Client: Which surface of the target does this nanobody cover?

Consultant: The target is a thioesterase domain-containing protein from Sphingomonadales. The nanobody lies across its N-terminal loop, a neighbouring helix and the loop near its C-terminus. All the structures and outcomes we discuss are computed predictions, and none is an experimental measurement.

Client: Here is the target: MSEFPMALASGTFRLDAALDDRTRLSCRSEPRSGSEAHPIFAFVAALRGAGTSIETLCSLCGCSIADGPVLASCDIQYLAPMPVEQTYRVDARIAERIEKPSRRFGQAVHAFVEFSIGRGEDECARVRLHIIMPRSADHG

And the starting binder: EVQLVESGGGLVQAGESLRLSCAASGSTSGILVTGWYRQPPGKQREGVAAINDKGNTAYAESVKGRFAISKANAKNTVYLQMNSLRPEDTAVYYCKVSQGRNSYWGQGTQVTVSS

The predicted pose of the binder on its target:
Amino acid sequence: MSEFPMALASGTFRLDAALDDRTRLSCRSEPRSGSEAHPIFAFVAALRGAGTSIETLCSLCGCSIADGPVLASCDIQYLAPMPVEQTYRVDARIAERIEKPSRRFGQAVHAFVEFSIGRGEDECARVRLHIIMPRSADHG
Amino acid sequence: EVQLVESGGGLVQAGESLRLSCAASGSTSGILVTGWYRQPPGKQREGVAAINDKGNTAYAESVKGRFAISKANAKNTVYLQMNSLRPEDTAVYYCKVSQGRNSYWGQGTQVTVSS
């Protein structure tokens, strides 16, 4: 059934130099030597800047977060630099929803959620999450 | 157990608007998300819009900017405002709710958009 893709509400993420400095210190990374933020900020922007919570993403796939969704993978494409002191637009969509048999759940939903992190007209990064969740039964 | 009744469908001209309603009754506590789906003639059912219990929304790309989903919690009713209708929006529109591990569907309401 072709229920997807479905676009989610857009959000924004402010990437301050101070946040990048603290993150680099915590990760024991080298200090920033220019304007580019640490690569982790593609992932951070996707999760913190999205206009939709992870609970909402799960619910729109027909599953409650209380049922124990599992992040199976995270794939990141870096397309352009992400400098500090910028505000990024974060767009998200549920790209695919596939039902499969599962030992753990009997039936599981495999959801693929894509985030596009951009600045102006540039797409800077693309993040794809593969989430596995228990299947809700249909009635009606 | 939740019962859903869709209403508001009809025949309209391209460029006009319609508002669909999905009224929920029965054991409606704990509805997590309500969605609108449509089945165009000869095609598979597809997602149109969804709204969760906190008011967050999602839309198919083909309707984003033209359709708006909303809810009236006091009435257990979810609305789909459909503006700038096109012939390709012709379909039977279904309401679906998710509640716990269960989903419930309505019977559908026909929307026909003539050119």
């Amino acid at each position: 059934m072709s229920e997807f893709p479905m676009a989610l509400a857009s959000g924004t993420f402010r990437l301050d130099a101070a946040l990048d400095d603290r993150t680099r210190l915590s990760c024991r990374s080298e200090p920033r030597s220019g304007s580019e933020a640490h690569p982790i900020f593609a992932f951070v922007a996707a999760l913190r800047g999205a206009g939709t919570s992870i609970e909402t993403l799960c619910s729109l796939c027909g599953c409650s977060i209380a049922d124990g969704p599992v992040l199976a993978s995270c794939d990141i494409q870096y397309l352009a630099p992400m400098p500090v002191e910028q505000t990024y637009r974060v767009d998200a969509r549920i790209a695919e929803r596939i039902e499969k048999p599962s030992r753990r759940f009997g039936q599981a939903v495999h959801a693929f959620v894509e985030f596009s992190i951009g600045r102006g007209e540039d797409e800077c990064a693309r993040v794809r999450l593969h989430i596995i969740m228990p299947r809700s039964a249909d009635h009606g | 157990e939740v019962q859903l009744v869709e209403s508001g469908g009809g025949l309209v001209q391209a460029g006009e608007s319609l508002r669909l309603s999905c009224a929920a009754s029965g054991s409606t506590s704990g509805i997590l998300v309500t969605g609108w789906y449509r089945q165009p003639p000869g095609k598979q059912r597809e997602g149109v819009a969804a709204i969760n219990d906190k008011g967050n929304t999602a839309y198919a790309e083909s309707v984003k900017g033209r359709f708006a989903i909303s809810k009236a919690n006091a009435k257990n009713t979810v609305y789909l405002q459909m503006n700038s209708l096109r012939p390709e929006d012709t379909a039977v529109y279904y309401c679906k709710v998710s509640q716990g591990r269960n989903s419930y569907w309505g019977q559908g309401t026909q929307v026909t958009v003539s050119s």

Numbering runs sequentially along each chain, with no antibody scheme. In trial 1, does L32A, G100A and N102Y together weaken or strengthen the association?

Consultant: The prediction is that it weakens greatly. In the starting binder, Leu32 in CDR1 rests against target Ser59. In CDR3, Gly100 grazes target Ser136, and Asn102 hydrogen-bonds to target His139. The variant has no reliable pose. Alanine may give up packing at 32, and tyrosine may disrupt the His139 bond, but their effects can't be separated. The starting design stays.

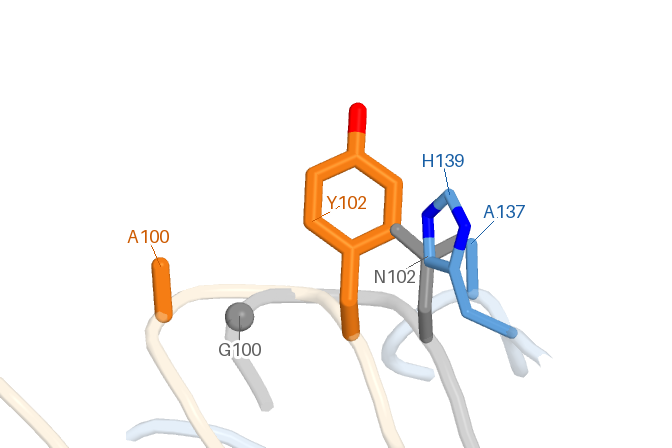
N102Y and G100A near target Ala137 and His139, with old side chains gray, new ones orange and target residues blue. These views use one predicted model apiece and draw its polar contacts as dashes; some don't hold up in repeat predictions, and the text doesn't count them.

Client: For trial 2, predict the direction in which T57W shifts affinity.

Consultant: Upward; predicted affinity rises. Binder Thr57 in CDR2 only brushes target Leu8 and Ala9. Tryptophan packs against both and makes a backbone hydrogen bond with Ala9, so its broad ring probably suits this nonpolar stretch. In the binder's framework, Glu46 gains contact with target Glu3, while Glu61 meets target Pro5 and forms a salt bridge with target Arg93. This becomes the best design so far.

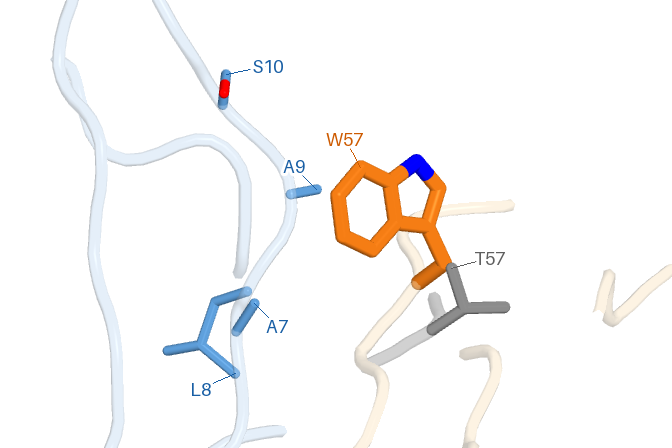
T57W beside target Ala7, Leu8, Ala9 and Ser10.

Client: Tell me whether trial 3, with N52I, G100H and S103T, affects binding.

Consultant: It seems to: predicted binding weakens sharply. In the best design so far, binder Asn52 in CDR2 hydrogen-bonds to Thr56 on the target helix. Binder Gly100 bonds through its backbone to target Ser64, and binder Ser103 pairs with the backbone of target Ala137 and His139. Isoleucine cannot make asparagine's side-chain bond, which may matter, but the variant can't be placed with confidence. None of these mutations is kept.

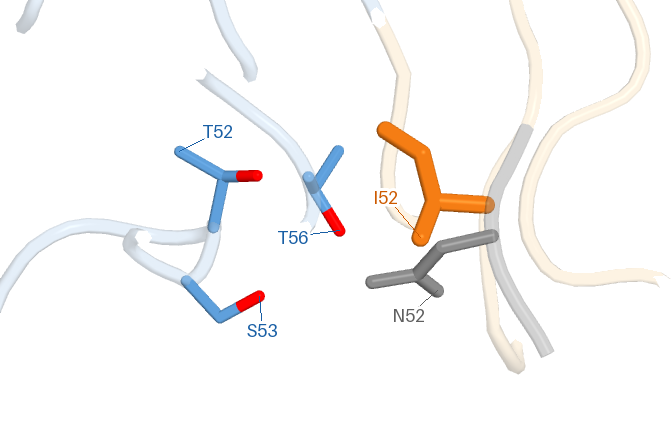
N52I beside target Thr52, Ser53 and Thr56.

Client: Label trial 4, with Y59L, K96N and R101L, as gain, loss or neutral.

Consultant: A large predicted loss, so it is dropped. Binder Tyr59 in CDR2 has a backbone bond to target Ala7. In CDR3, Lys96 touches the target only lightly, while Arg101 lies against target Ala66 and forms a salt bridge with target Asp67. Leucine can't supply that charge pairing, though without a dependable new pose this is only one candidate cause.

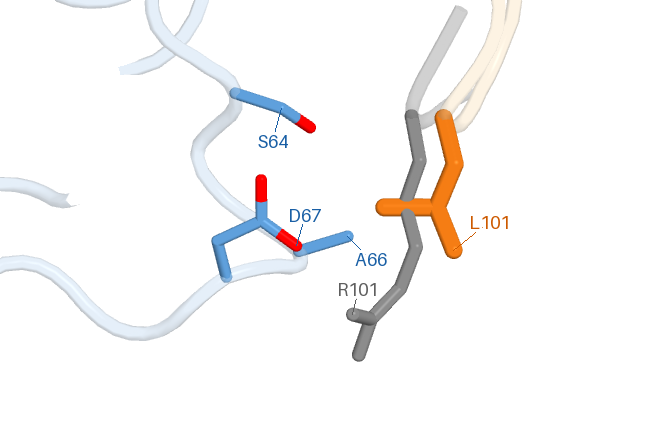
R101L laid onto the earlier design's pose, near target Ser64, Ala66 and Asp67.

Client: With G100L, R101I and S103T in trial 5, does the binder hold on as well as before?

Consultant: No, it is expected to hold on far less well, and it is set aside. These CDR3 positions ordinarily meet target Ser64, Asp67 and the C-terminal loop. The mutations remove a flexible glycine and a positive charge, and add branched side chains that could reshape CDR3. No trustworthy pose emerges to confirm that.

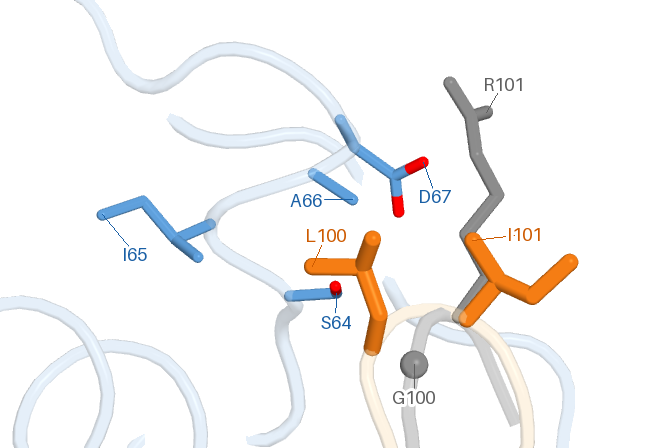
R101I and G100L laid onto the earlier design's pose, near target Ser64, Ile65, Ala66 and Asp67.

Client: Does trial 6, with Y59Q, R101S and Y104F, weaken or strengthen the association?

Consultant: It greatly weakens the modelled association, and nothing carries forward. Serine at binder 101 cannot keep the salt bridge to target Asp67. Binder Tyr59, beside target Ala7, loses its ring, and binder Tyr104, against target His139, loses its hydroxyl. Any of these could contribute, and the new arrangement is uncertain.

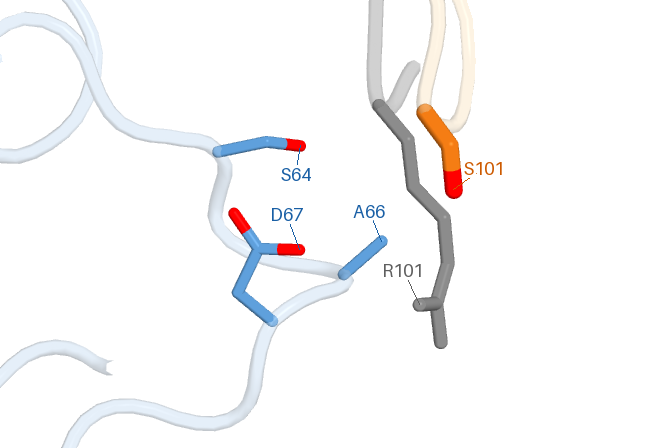
R101S near target Ser64, Ala66 and Asp67.

Client: Which way do A58V, Y59H and Y104I shift affinity in trial 7?

Consultant: Downward; predicted affinity drops steeply. Binder Ala58 and Tyr59 lie along target Leu8 and Ala7, and binder Tyr104 rests on target His139. The mutations could therefore disturb the hold on both terminal loops at once, but no clear pose shows how. The T57W design remains the best so far.

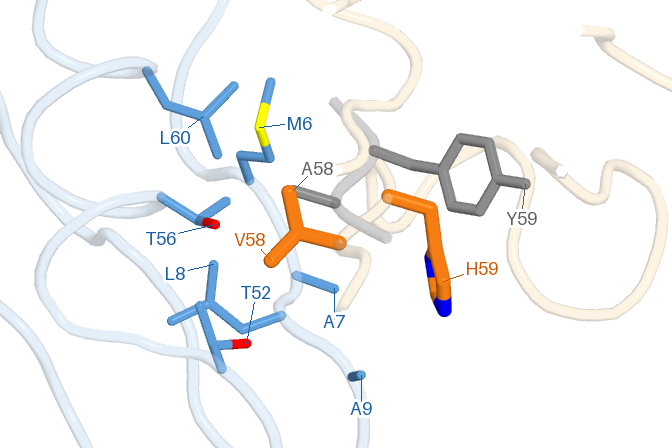
A58V and Y59H near target Met6, Ala7, Leu8, Thr56 and Leu60.

Client: Tell me whether L32T, K96H and S98H affect binding in trial 8.

Consultant: They seem to: computed binding is much weaker, so they are discarded. Beforehand, binder Leu32 leans on target Glu55, binder Ser98 in CDR3 hydrogen-bonds to target Ser59, and binder Lys96 skims the same area. Histidine rings may fit poorly by this helix, but that is conjecture, since the variant has no settled placement.

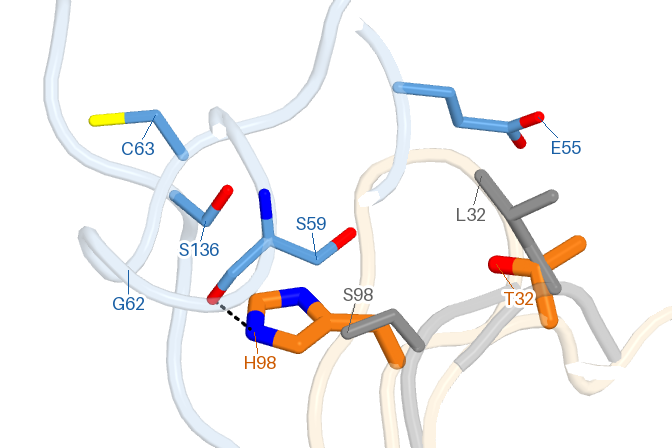
S98H and L32T near target Glu55, Ser59, Gly62, Cys63 and Ser136.

Client: Is Y59F alone, in trial 9, a gain, a loss or neutral?

Consultant: A predicted loss. Tyrosine and phenylalanine at binder 59 make the same backbone hydrogen bond with target Ala7, so the contacts don't explain it. Only the hydroxyl differs, which suggests that it contributes in some other way. Tyrosine stays.

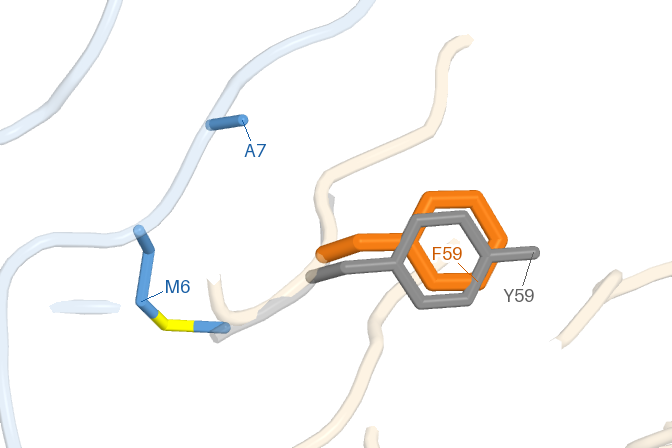
Y59F beside target Met6 and Ala7.

Client: Trial 10 brings L32I, N52D and G100R. Does the binder still hold on as well?

Consultant: Yes, and it is predicted to hold far better. Binder Ile32 still packs against target Glu55, and binder Asp52 preserves the hydrogen bond to target Thr56. Binder Arg100 keeps the backbone bond to target Ser64, while adding a salt bridge to target Glu55 and packing against target Ala66. A long, positive side chain reaching an acid is a plausible reason, though no mutation is isolated. CDR2 also gains contact with target Ala7 and Ala9, while binder Ser103 and Trp105 lose backbone bonds to target Ala137 and His139, respectively. All three mutations join T57W in the best design so far.

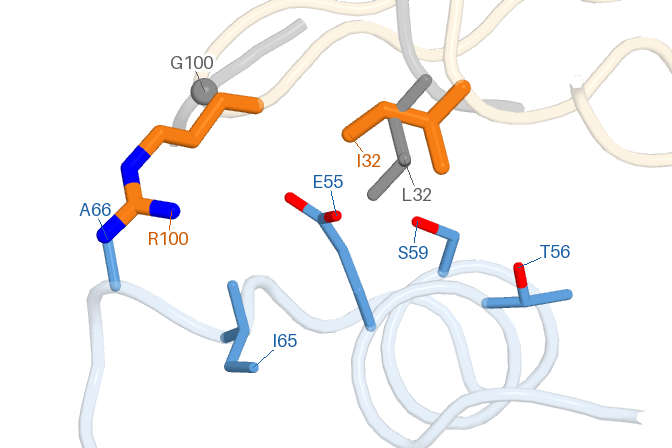
G100R and L32I near target Glu55, Thr56, Ser59, Ile65 and Ala66.

Client: Do D52N, N56D and W57T weaken or strengthen the association in trial 11?

Consultant: They weaken it greatly in the prediction, and are not kept. Binder Trp57 covers target Ala7 through Ala9, whereas threonine only grazes target Ala7 and Leu60. Binder Asn56 touches target Ala9 and bonds to the backbone of target Gly51, whereas aspartate bonds to target Thr56. The binder shifts, and its residue 52 trades target Thr56 for Ser59 and Leu60. Poorer coverage of the N-terminal loop may be part of the cost.

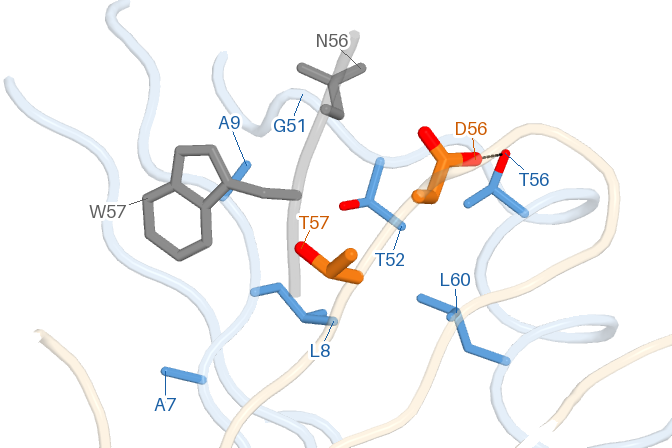
W57T and N56D near target Ala7, Leu8, Ala9, Gly51, Thr56 and Leu60.

Client: Predict how I32L, W57T and R100N shift affinity in trial 12.

Consultant: Downward; expected affinity falls a long way. Binder Thr57 retains the backbone bond to target Ala9 but lacks tryptophan's packing. Binder Asn100 loses the salt bridge to target Glu55, which binder Leu32 now hardly reaches. CDR3 regains backbone bonds to target Ala137, apparently without making up the difference. This fits a role for both the ring and the charge, and the trial 10 design stands.

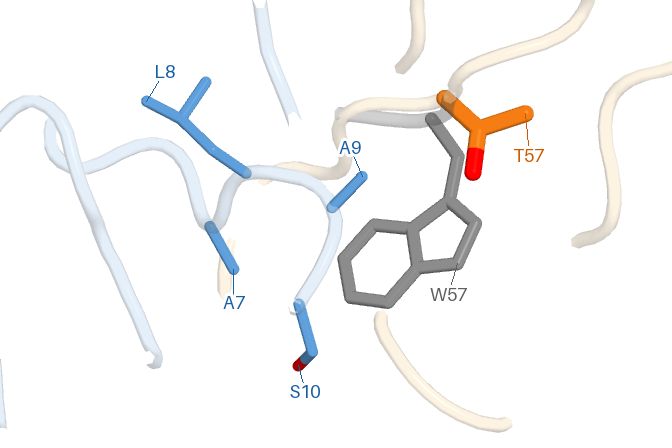
W57T beside target Ala7, Leu8, Ala9 and Ser10.

Client: Tell me whether N56L, W57Y and A58W affect binding in trial 13.

Consultant: They seem to: modelled binding weakens severely, so they are left behind. Binder Asn56, Trp57 and Ala58 normally span the target's N-terminal loop, Gly51 and Leu60. Tryptophan at 58 may crowd a place where alanine fits, and tyrosine at 57 offers a smaller ring. With no credible pose, both remain guesses.

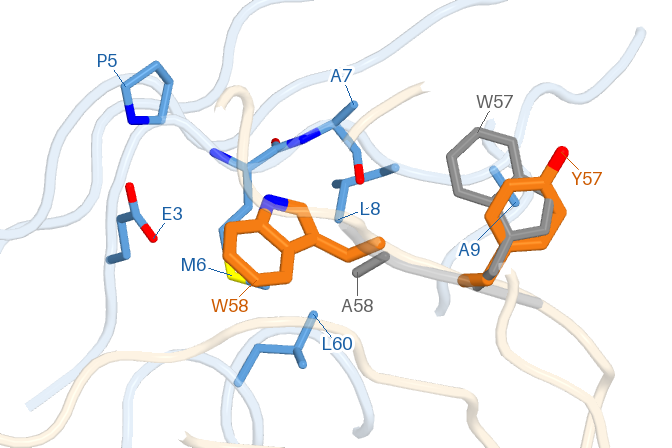
A58W and W57Y laid onto the earlier design's pose, near target Met6, Ala7, Leu8, Ala9 and Leu60.

Client: Label S98N, in trial 14, as gain, loss or neutral.

Consultant: A large predicted loss, so it isn't adopted. Binder Ser98 now only brushes target Ser59, and asparagine finds no lasting partner. The binder moves: its Asn56 loses packing with target Ala9 and Gly51, and its Trp57 with target Ala7. The local contacts explain little, so the cost may come from that movement.

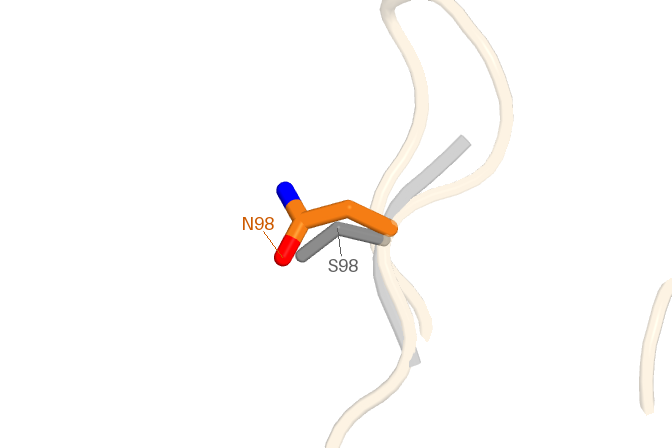
S98N with the old binder laid onto the new pose, and no target residue close enough to be drawn.

Client: With A50M, K54S and S98R in trial 15, does the binder hold on as well as before?

Consultant: Yes, and the prediction is better still. Binder Ala50 in CDR2 scarcely reaches target Leu60, while methionine packs against target Phe4, Met6 and Leu60, a hydrophobic patch that should suit its flexible chain. Binder Arg98 forms a salt bridge with target Glu3 and rests on target Gly62, despite the like charge of target Arg97 nearby. Binder 54 has no stable contact before or after. The pose shifts, taking binder Ile32 from target Glu55 to Ser59 and Gly62. The new packing and charge pairing may both help, but neither is tested alone. All three mutations are kept.

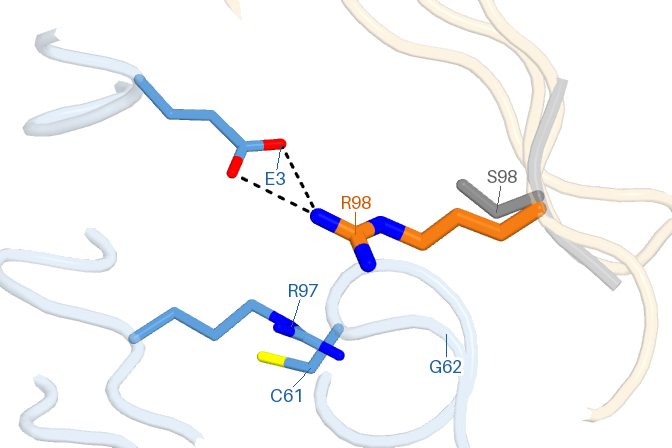
S98R with the old binder laid onto the new pose, near target Glu3, Cys61, Gly62 and Arg97.

Client: Which design is best overall?

Consultant: The one from trial 15, carrying L32I, A50M, N52D, K54S, T57W, S98R and G100R. It is predicted to bind far better than the start, with a confidently modelled interface.

Its sequence is: EVQLVESGGGLVQAGESLRLSCAASGSTSGIIVTGWYRQPPGKQREGVAMIDDSGNWAYAESVKGRFAISKANAKNTVYLQMNSLRPEDTAVYYCKVRQRRNSYWGQGTQVTVSS

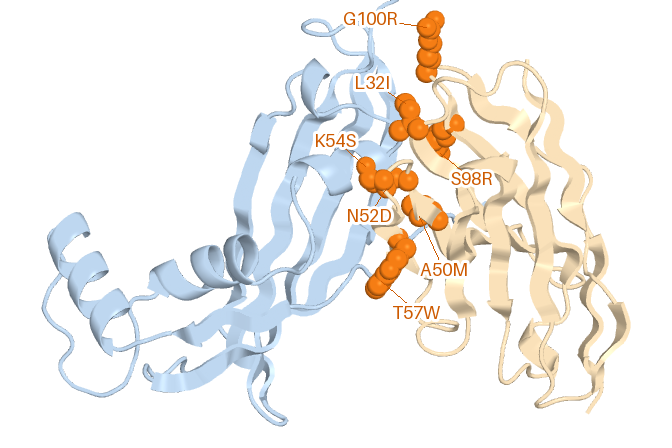
The whole final complex, with the target pale blue, the binder pale orange and side chains that differ from the start as orange spheres.

Client: So what does this target want from a binder?

Consultant: The predictions favor nonpolar cover for its N-terminal loop: tryptophan at binder 57 against target Ala9, and methionine at binder 50 among target Phe4, Met6 and Leu60. They also favor tyrosine at binder 59, whose backbone pairs with target Ala7. Along the target helix, they favor aliphatic side chains at binder 32 and 33, and small hydrogen-bonding ones at 52 and 56.

In CDR3 they favor arginine at 98, 100 and 101, although the partners depend on the pose. In the final complex, binder Arg98 pairs with target Glu3, but binder Arg100 makes a backbone bond to target Arg135 and binder Arg101 rests on target Ala137, without their earlier salt bridges.

The predictions argue most directly against Y59F and S98N. Shrinking binder Trp57, enlarging Ala58 and replacing Arg101 also look unwise, though those changes only appear in combinations. Among the favored mutations, only T57W shows its benefit alone.